# Editing a minibinder against a PilZ domain protein

The target is a PilZ domain-containing protein from Bacillaceae.

Target sequence: MHFKREEPFRFLFETPIVGTFSIAKYDNKEIDSKPGPLSVIDLSPKGIKIITPLDLPIFNHQIQLKISFYLNEKPIHITGLCVWKEKRHTEYLYGIEAFNDVEEQAILITELKTYAKKKRDTQ

Starting binder: NNFLDDDEDVLEGLSKKQRKKQLKKFRKVLPEVEKKVKKYMKKFKNGEYDEKDVEKYVKYKRIYIKIKRALKKEQQ

A model of the two together, with the target as the first chain:
């Protein structure tokens, strides 16, 4: 589970984690969008991969998302830039570059460790 | 707090007999859950949805994922 690779440590969820997002910025302008659904596919300190039925125009616009989900009891909030999109049947996969500072990264790592330990202990 | 983990193994701790019964129930309800997930996905694609639609989708999508995972593990 804890692999030492050339890429950042990346946690691939066996079962995608369901959550929500809103658009934090659209072309560098703060907006108040209605939420959309997503599932988190994998997660690292600097990035997150999600899938959603919503088609966001990230090719022509800079779109920043505020993503919310749970690994444990505490909610996790990640803001980041959509950097790529891939169509998957009736859904869209997005790669997100996270704007986590050092403290937020540490919190995320702690939550991931707790989650991973829980999965090992329940197998 | 009764927040359910999306990665929860809904068959964990069940006897062989209880597991078989639960899987049979899952196969029975899966089509209806799948239909609801598709209903909300259509709303999102059309842009005709509100926050309650998102809440409902998240609920049914979590159920759908748990059922599909349970059925897939049984095939292994």
């Amino acid at each position: 589970m804890h692999f030492k690779r050339e890429e950042p440590f990346r946690f691939l969820f066996e079962t995608p984690i369901v959550g929500t997002f809103s658009i934090a910025k659209y072309d560098n302008k703060e907006i108040d969008s209605k939420p959309g659904p997503l599932s988190v596919i994998d997660l690292s300190p600097k990035g997150i991969k999600i899938i959603t039925p919503l088609d966001l125009p990230i090719f022509n616009h800079q779109i920043q998302l505020k993503i919310s989900f749970y690994l444990n009891e505490k909610p996790i909030h990640i803001t980041g830039l959509c950097v790529w999109k891939e169509k998957r049947h009736t859904e869209y996969l997005y790669g997100i570059e996270a704007f986590n500072d050092v403290e937020e990264q540490a919190i995320l790592i702690t939550e991931l460790k707790t989650y991973a330990k829980k999965k090992r202990d329940t197998q | 707090n009764n927040f359910l983990d999306d990665d929860e193994d809904v068959l964990e701790g069940l006897s062989k007999k209880q597991r078989k019964k639960q899987l049979k129930k899952f196969r029975k309800v899966l089509p209806e859950v799948e239909k609801k997930v598709k209903k909300y996905m259509k709303k999102f694609k059309n842009g005709e949805y509100d926050e309650k639609d998102v809440e409902k989708y998240v609920k049914y999508k979590r159920i759908y994922i748990k059922i599909k995972r349970a059925l897939k593990k049984e095939q292994q």

All structures and binding effects described here are computed rather than measured.

## Asp5→Asn

Problem: What follows when Asp5→Asn removes a negative charge from a binder loop?

Solution: The edit is predicted to be tolerated. A salt bridge to target Lys119 gives way to a hydrogen bond with the backbone of target Leu71, perhaps an even trade. The starting design remains the parent, the best design so far and the basis for the next candidate.

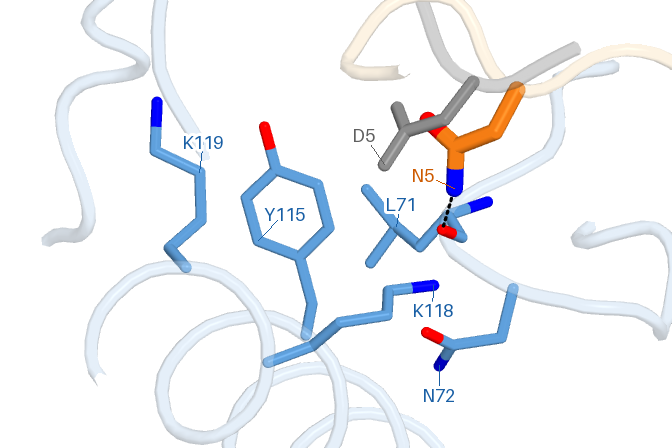
Asp5→Asn near target Leu71 and Lys119, with the old side chain gray, the new one orange and target residues blue. Dashes in these pictures mark polar contacts in a single prediction; the description keeps to bonds found in a majority of the models.

## Tyr49→Arg/Tyr57→Trp

Problem: How does the binder fare with Tyr49→Arg/Tyr57→Trp, in a loop and helix 2 respectively?

Solution: Predicted binding is far weaker, and the parent stays. Its Tyr49 lies against target Lys34 and Leu54, and its Tyr57 against target Pro37. The candidate cannot be placed reliably on the target, so its contacts offer no explanation, and neither edit can be blamed alone.

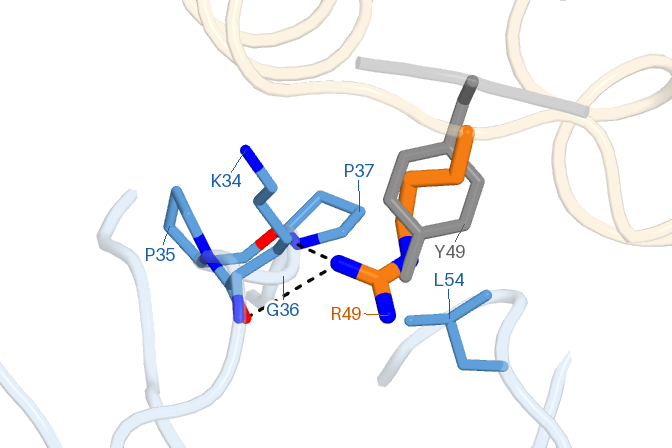
Tyr49→Arg, with target Lys34, Pro37 and Leu54.

## Asp5→Glu/Arg62→Lys

Problem: Asp5→Glu/Arg62→Lys preserves both charges, one in a loop and one in helix 2. Does side-chain shape matter here?

Solution: The calculation finds little difference, and neither edit is kept. Glu5 lacks the salt bridge to target Lys119. Lys62 still touches target Val18 but no longer hydrogen-bonds to its backbone. Both polar links appear dispensable.

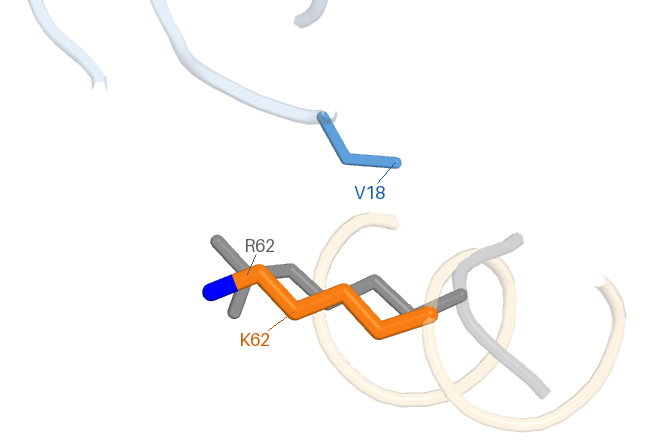
Arg62→Lys beside target Val18.

## Ile65→Phe

Problem: What does Ile65→Phe do by placing an aromatic ring on helix 2?

Solution: Predicted binding is much stronger, and this candidate becomes the parent. Isoleucine reaches only target Thr15, whereas phenylalanine also covers Pro16, Val18 and Ser39. The broad ring probably buries more of this patch of loop and strand. The gain comes even though binder Arg69 now sits near the like charge of target Lys119.

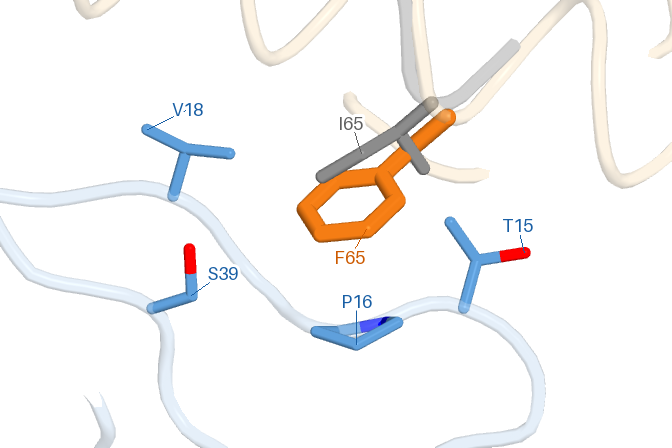
Ile65→Phe, with target Thr15, Pro16, Val18 and Ser39.

## Asp6→Thr

Problem: Asp6→Thr puts a neutral, branched residue in a binder loop. What is the effect?

Solution: Predicted binding is essentially unchanged, so the parent stands. Asp6 touches target Ile17 and hydrogen-bonds to the backbone of target Val18, while threonine finds no lasting partner. This loop position seems to contribute little.

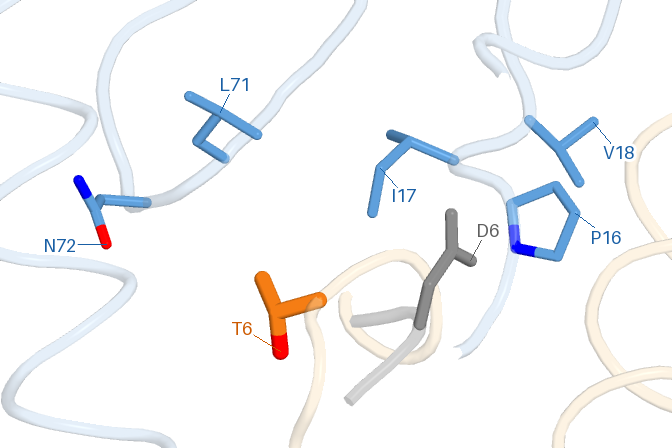
Asp6→Thr near target Ile17 and Val18.

## Tyr49→His/Phe65→Val

Problem: What happens when Tyr49→His/Phe65→Val shrinks side chains in a loop and in helix 2?

Solution: The pair is strongly disfavored by the calculation and is dropped. Val65 retains only target Thr15 from the ring's patch. His49 stays against target Lys34 and adds a hydrogen bond to the Pro35 backbone, but loses Leu54. Reduced nonpolar coverage is a plausible cause, though the edits' shares cannot be separated.

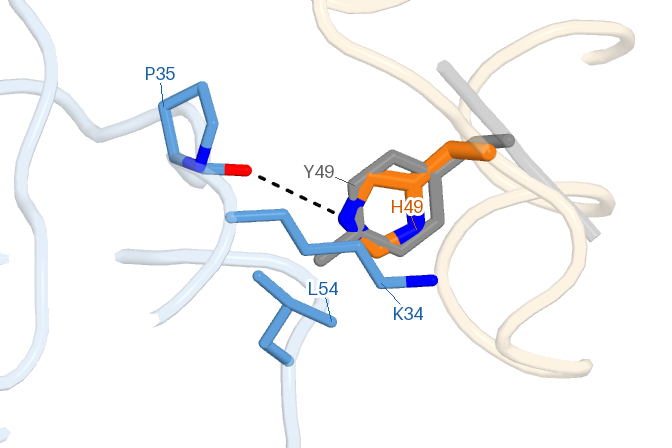
Tyr49→His, with target Lys34, Pro35 and Leu54.

## Phe44→Ile

Problem: Phe44→Ile exchanges a ring for a branched aliphatic group in helix 1. How does it compare?

Solution: The edit is predicted to be advantageous and joins Phe65 in the parent. Ile44 keeps target Pro37 and Leu54 but gives up Pro53 in this model. Binder Lys45 now rests against target Pro53 instead of Thr90 and hydrogen-bonds to the proline's backbone. The smaller side chain may let the helix settle more comfortably.

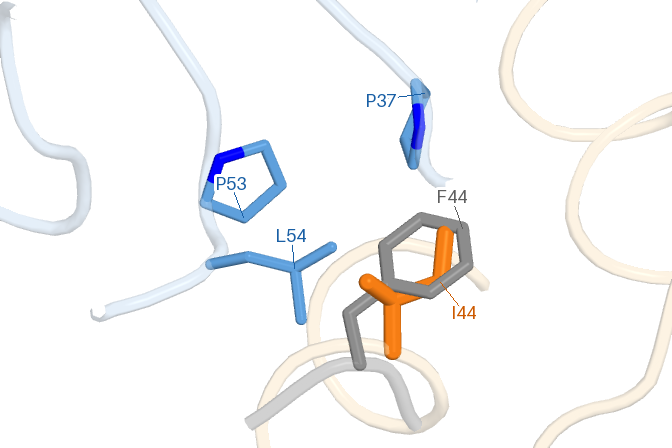
Phe44→Ile beside target Pro37, Pro53 and Leu54.

## Val58→Met/Arg69→His

Problem: What comes of making Val58→Met/Arg69→His together on helix 2?

Solution: The calculation favors the pair, and both edits are carried forward. The longer Met58 extends along a target strand from Val18 to Gly19 and Thr20. His69 touches target Glu14 without arginine's salt bridge, but also avoids the like-charge approach to target Lys119. Wider packing, less repulsion or both could account for the gain.

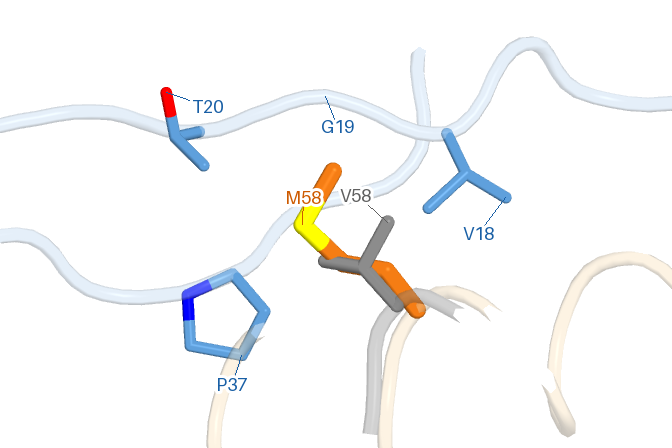
Val58→Met, with target Val18, Gly19 and Thr20.

## Ile44→Phe/Met58→Ile

Problem: Ile44→Phe/Met58→Ile restores the helix 1 ring and puts a branched residue on helix 2. What results?

Solution: Predicted binding is weaker, so the parent is retained. Ile58 reaches only target Val18, as valine did. Phe44 touches the same residues as the parent's Ile44, now including target Pro53, but binder Lys45 loses its hold on that proline. Either edit could be responsible.

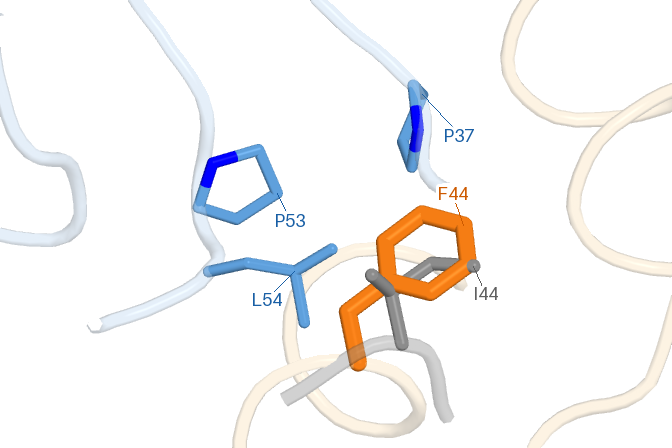
Ile44→Phe near target Pro37, Pro53 and Leu54.

## Lys45→Gln

Problem: Does removing a positive charge from helix 1 with Lys45→Gln make a difference?

Solution: The edit is predicted to be neutral and is not adopted. Glutamine reproduces lysine's hydrogen bonds to the backbones of target Pro53 and Thr90. Backbone carbonyls accept neutral donors too, which may be why the charge is unnecessary.

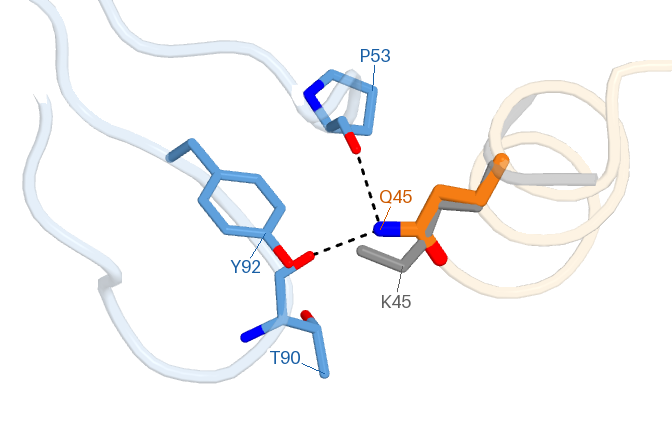
Lys45→Gln, with target Pro53, Thr90 and Tyr92.

## Arg62→Gln

Problem: How does helix 2 respond to the shorter, uncharged side chain of Arg62→Gln?

Solution: Predicted binding holds steady, and the parent stays. Like lysine earlier, glutamine remains against target Val18 without bonding to its backbone. This supports the inference that arginine's hydrogen bond adds little.

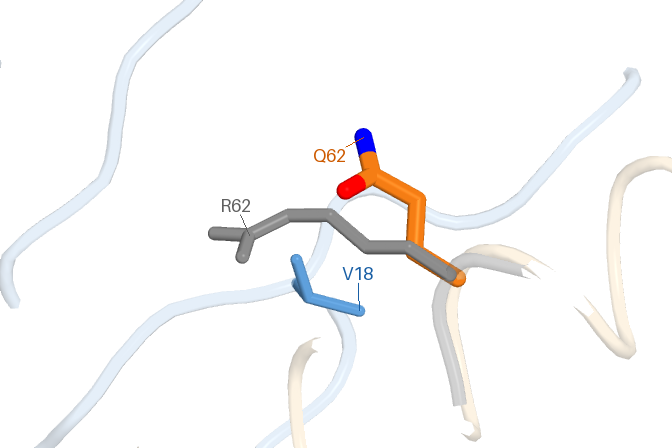
Arg62→Gln beside target Val18.

## Tyr57→Trp

Problem: What does Tyr57→Trp, a larger ring on helix 2, do by itself?

Solution: It is predicted to be damaging and is discarded. Tryptophan keeps target Pro37 and Pro53 and adds Leu38, but tyrosine's hydrogen bond to target Glu91 disappears, as does binder Met41's contact with that glutamate. Extra surface apparently fails to repay those losses. The earlier pairing with Tyr49→Arg cost more, although on a different parent.

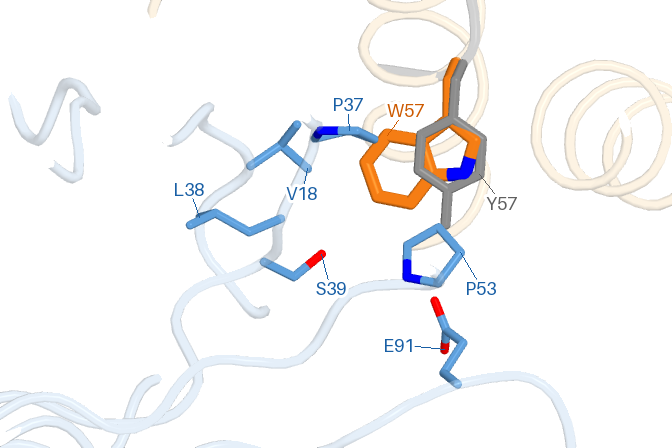
Tyr57→Trp among target Pro37, Leu38, Pro53 and Glu91.

## Phe65→Leu/His69→Arg

Problem: Phe65→Leu/His69→Arg replaces two rings on helix 2. How does this candidate fare?

Solution: It is disfavored by the calculation, and the parent continues. Leu65 touches only target Pro16, leaving Thr15, Val18 and Ser39. Arg69 regains its salt bridge with target Glu14. Lost coverage may outweigh that bridge, but arginine could carry a cost of its own.

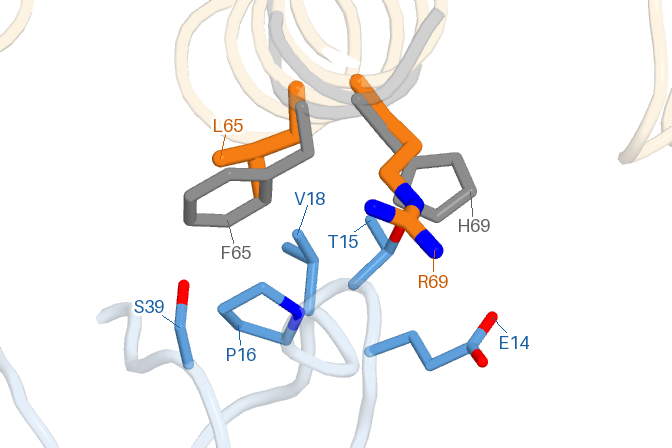
Phe65→Leu/His69→Arg, with target Glu14, Thr15, Pro16, Val18 and Ser39.

## Met58→Leu

Problem: What changes when Met58→Leu swaps one nonpolar side chain for another on helix 2?

Solution: The swap is predicted to be tolerated, with methionine remaining in the parent. Leucine holds target Val18 and Gly19 and trades Thr20 for Pro37, while binder Arg62 loses its hydrogen bond to the target backbone. Leucine branches farther from the main chain than valine or isoleucine, which may preserve enough reach.

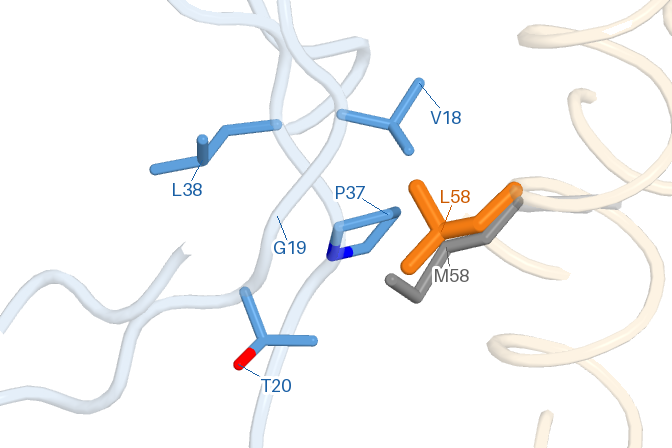
Met58→Leu near target Val18, Gly19, Thr20 and Pro37.

## Asp9→His

Problem: Asp9→His replaces an acid with an imidazole ring in a binder loop. What follows?

Solution: The calculation has no clear preference, so the parent is unchanged. Aspartate touches Thr122 on a target helix, whereas histidine makes no persistent contact. That interaction appears peripheral.

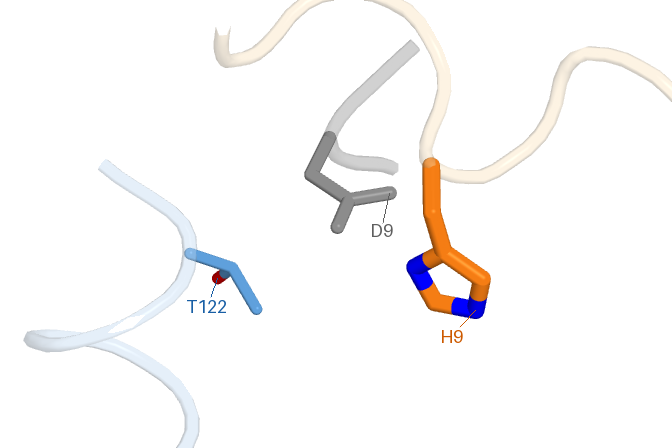
Asp9→His, with target Thr122.

## Gly47→Trp

Problem: What happens when Gly47→Trp adds a bulky side chain to the loop between the binder's helices?

Solution: Predicted binding is about the same, and glycine stays. Trp47 preserves the hydrogen bond from its backbone to target Lys34 and adds contact with target Leu54 and Leu56. Meanwhile binder Lys45 loses its bond to the backbone of target Pro53, so gains and losses may cancel.

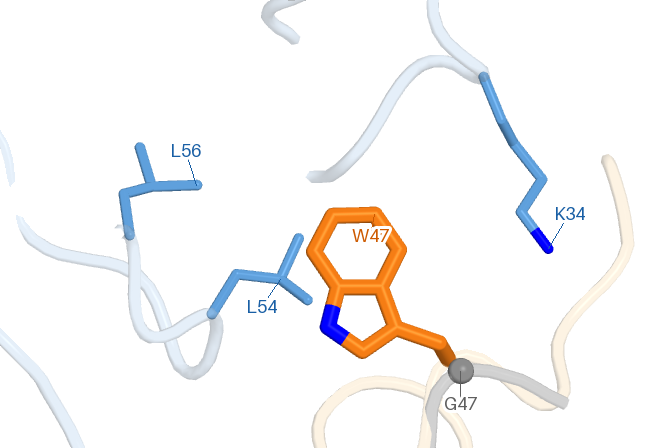
Gly47→Trp beside target Lys34, Leu54 and Leu56.

## Asp9→Thr

Problem: What is the effect of Asp9→Thr, which places a small, neutral residue in a binder loop?

Solution: This edit is predicted to be tolerated, without displacing the parent. Threonine, like histidine, lets go of target Thr122, and binder Ile44 slips away from target Pro53. Neither contact seems essential.

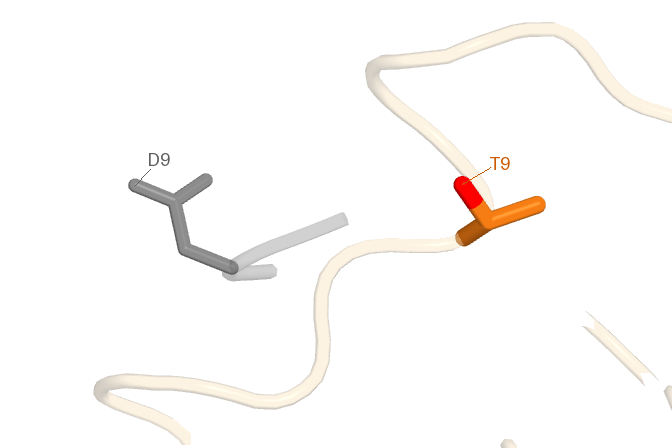
Asp9→Thr, with the old binder laid onto the new pose and no target residue near enough to draw.

## Phe65→Ala

Problem: How does the binder fare when Phe65→Ala leaves a methyl group at this helix 2 position?

Solution: The edit is predicted to be severely damaging, and the parent is kept. Alanine only grazes target Thr15 and cannot reach Pro16, Val18 or Ser39. Binder Ile44 also loses target Pro53, but that happens in tolerated candidates too, so the missing ring is the likelier cause.

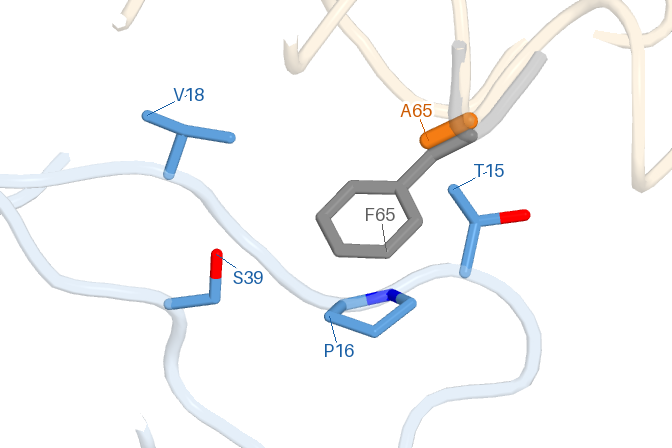
Phe65→Ala, with target Thr15, Pro16, Val18 and Ser39.

## Phe44→Ile/Val58→Met/Ile65→Phe/Arg69→His

The best design overall carries these four edits. Its interface is modelled with confidence, and its predicted binding is much stronger than that of the starting design.

Final binder: NNFLDDDEDVLEGLSKKQRKKQLKKFRKVLPEVEKKVKKYMKKIKNGEYDEKDVEKYMKYKRIYFKIKHALKKEQQ

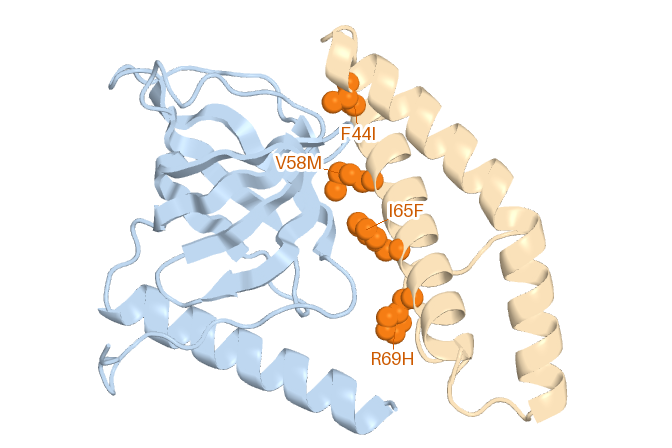
The final complex, with the target pale blue, the binder pale orange and side chains that differ from the start as orange spheres.

Against this target, the predictions most clearly favor phenylalanine at binder position 65, spanning target Thr15, Pro16, Val18 and Ser39. At binder position 58 they favor a nonpolar side chain that reaches target Gly19, either methionine or leucine, though the comparisons with valine and isoleucine involve paired edits. His69 is likewise supported only in combination.

Around target Pro37 and Pro53, the predictions favor isoleucine over phenylalanine at binder position 44, and tyrosine, with its hydrogen bond to target Glu91, over tryptophan at 57. Lysine and glutamine serve about equally as donors at 45. Binder positions 5, 6, 9, 47 and 62 accept the replacements tried.

The calculations argue against shrinking binder Phe65 or enlarging Tyr57. They also suggest caution in replacing binder Tyr49, which lies against target Lys34: both candidates that change it have far weaker predicted binding, although each carries a second edit.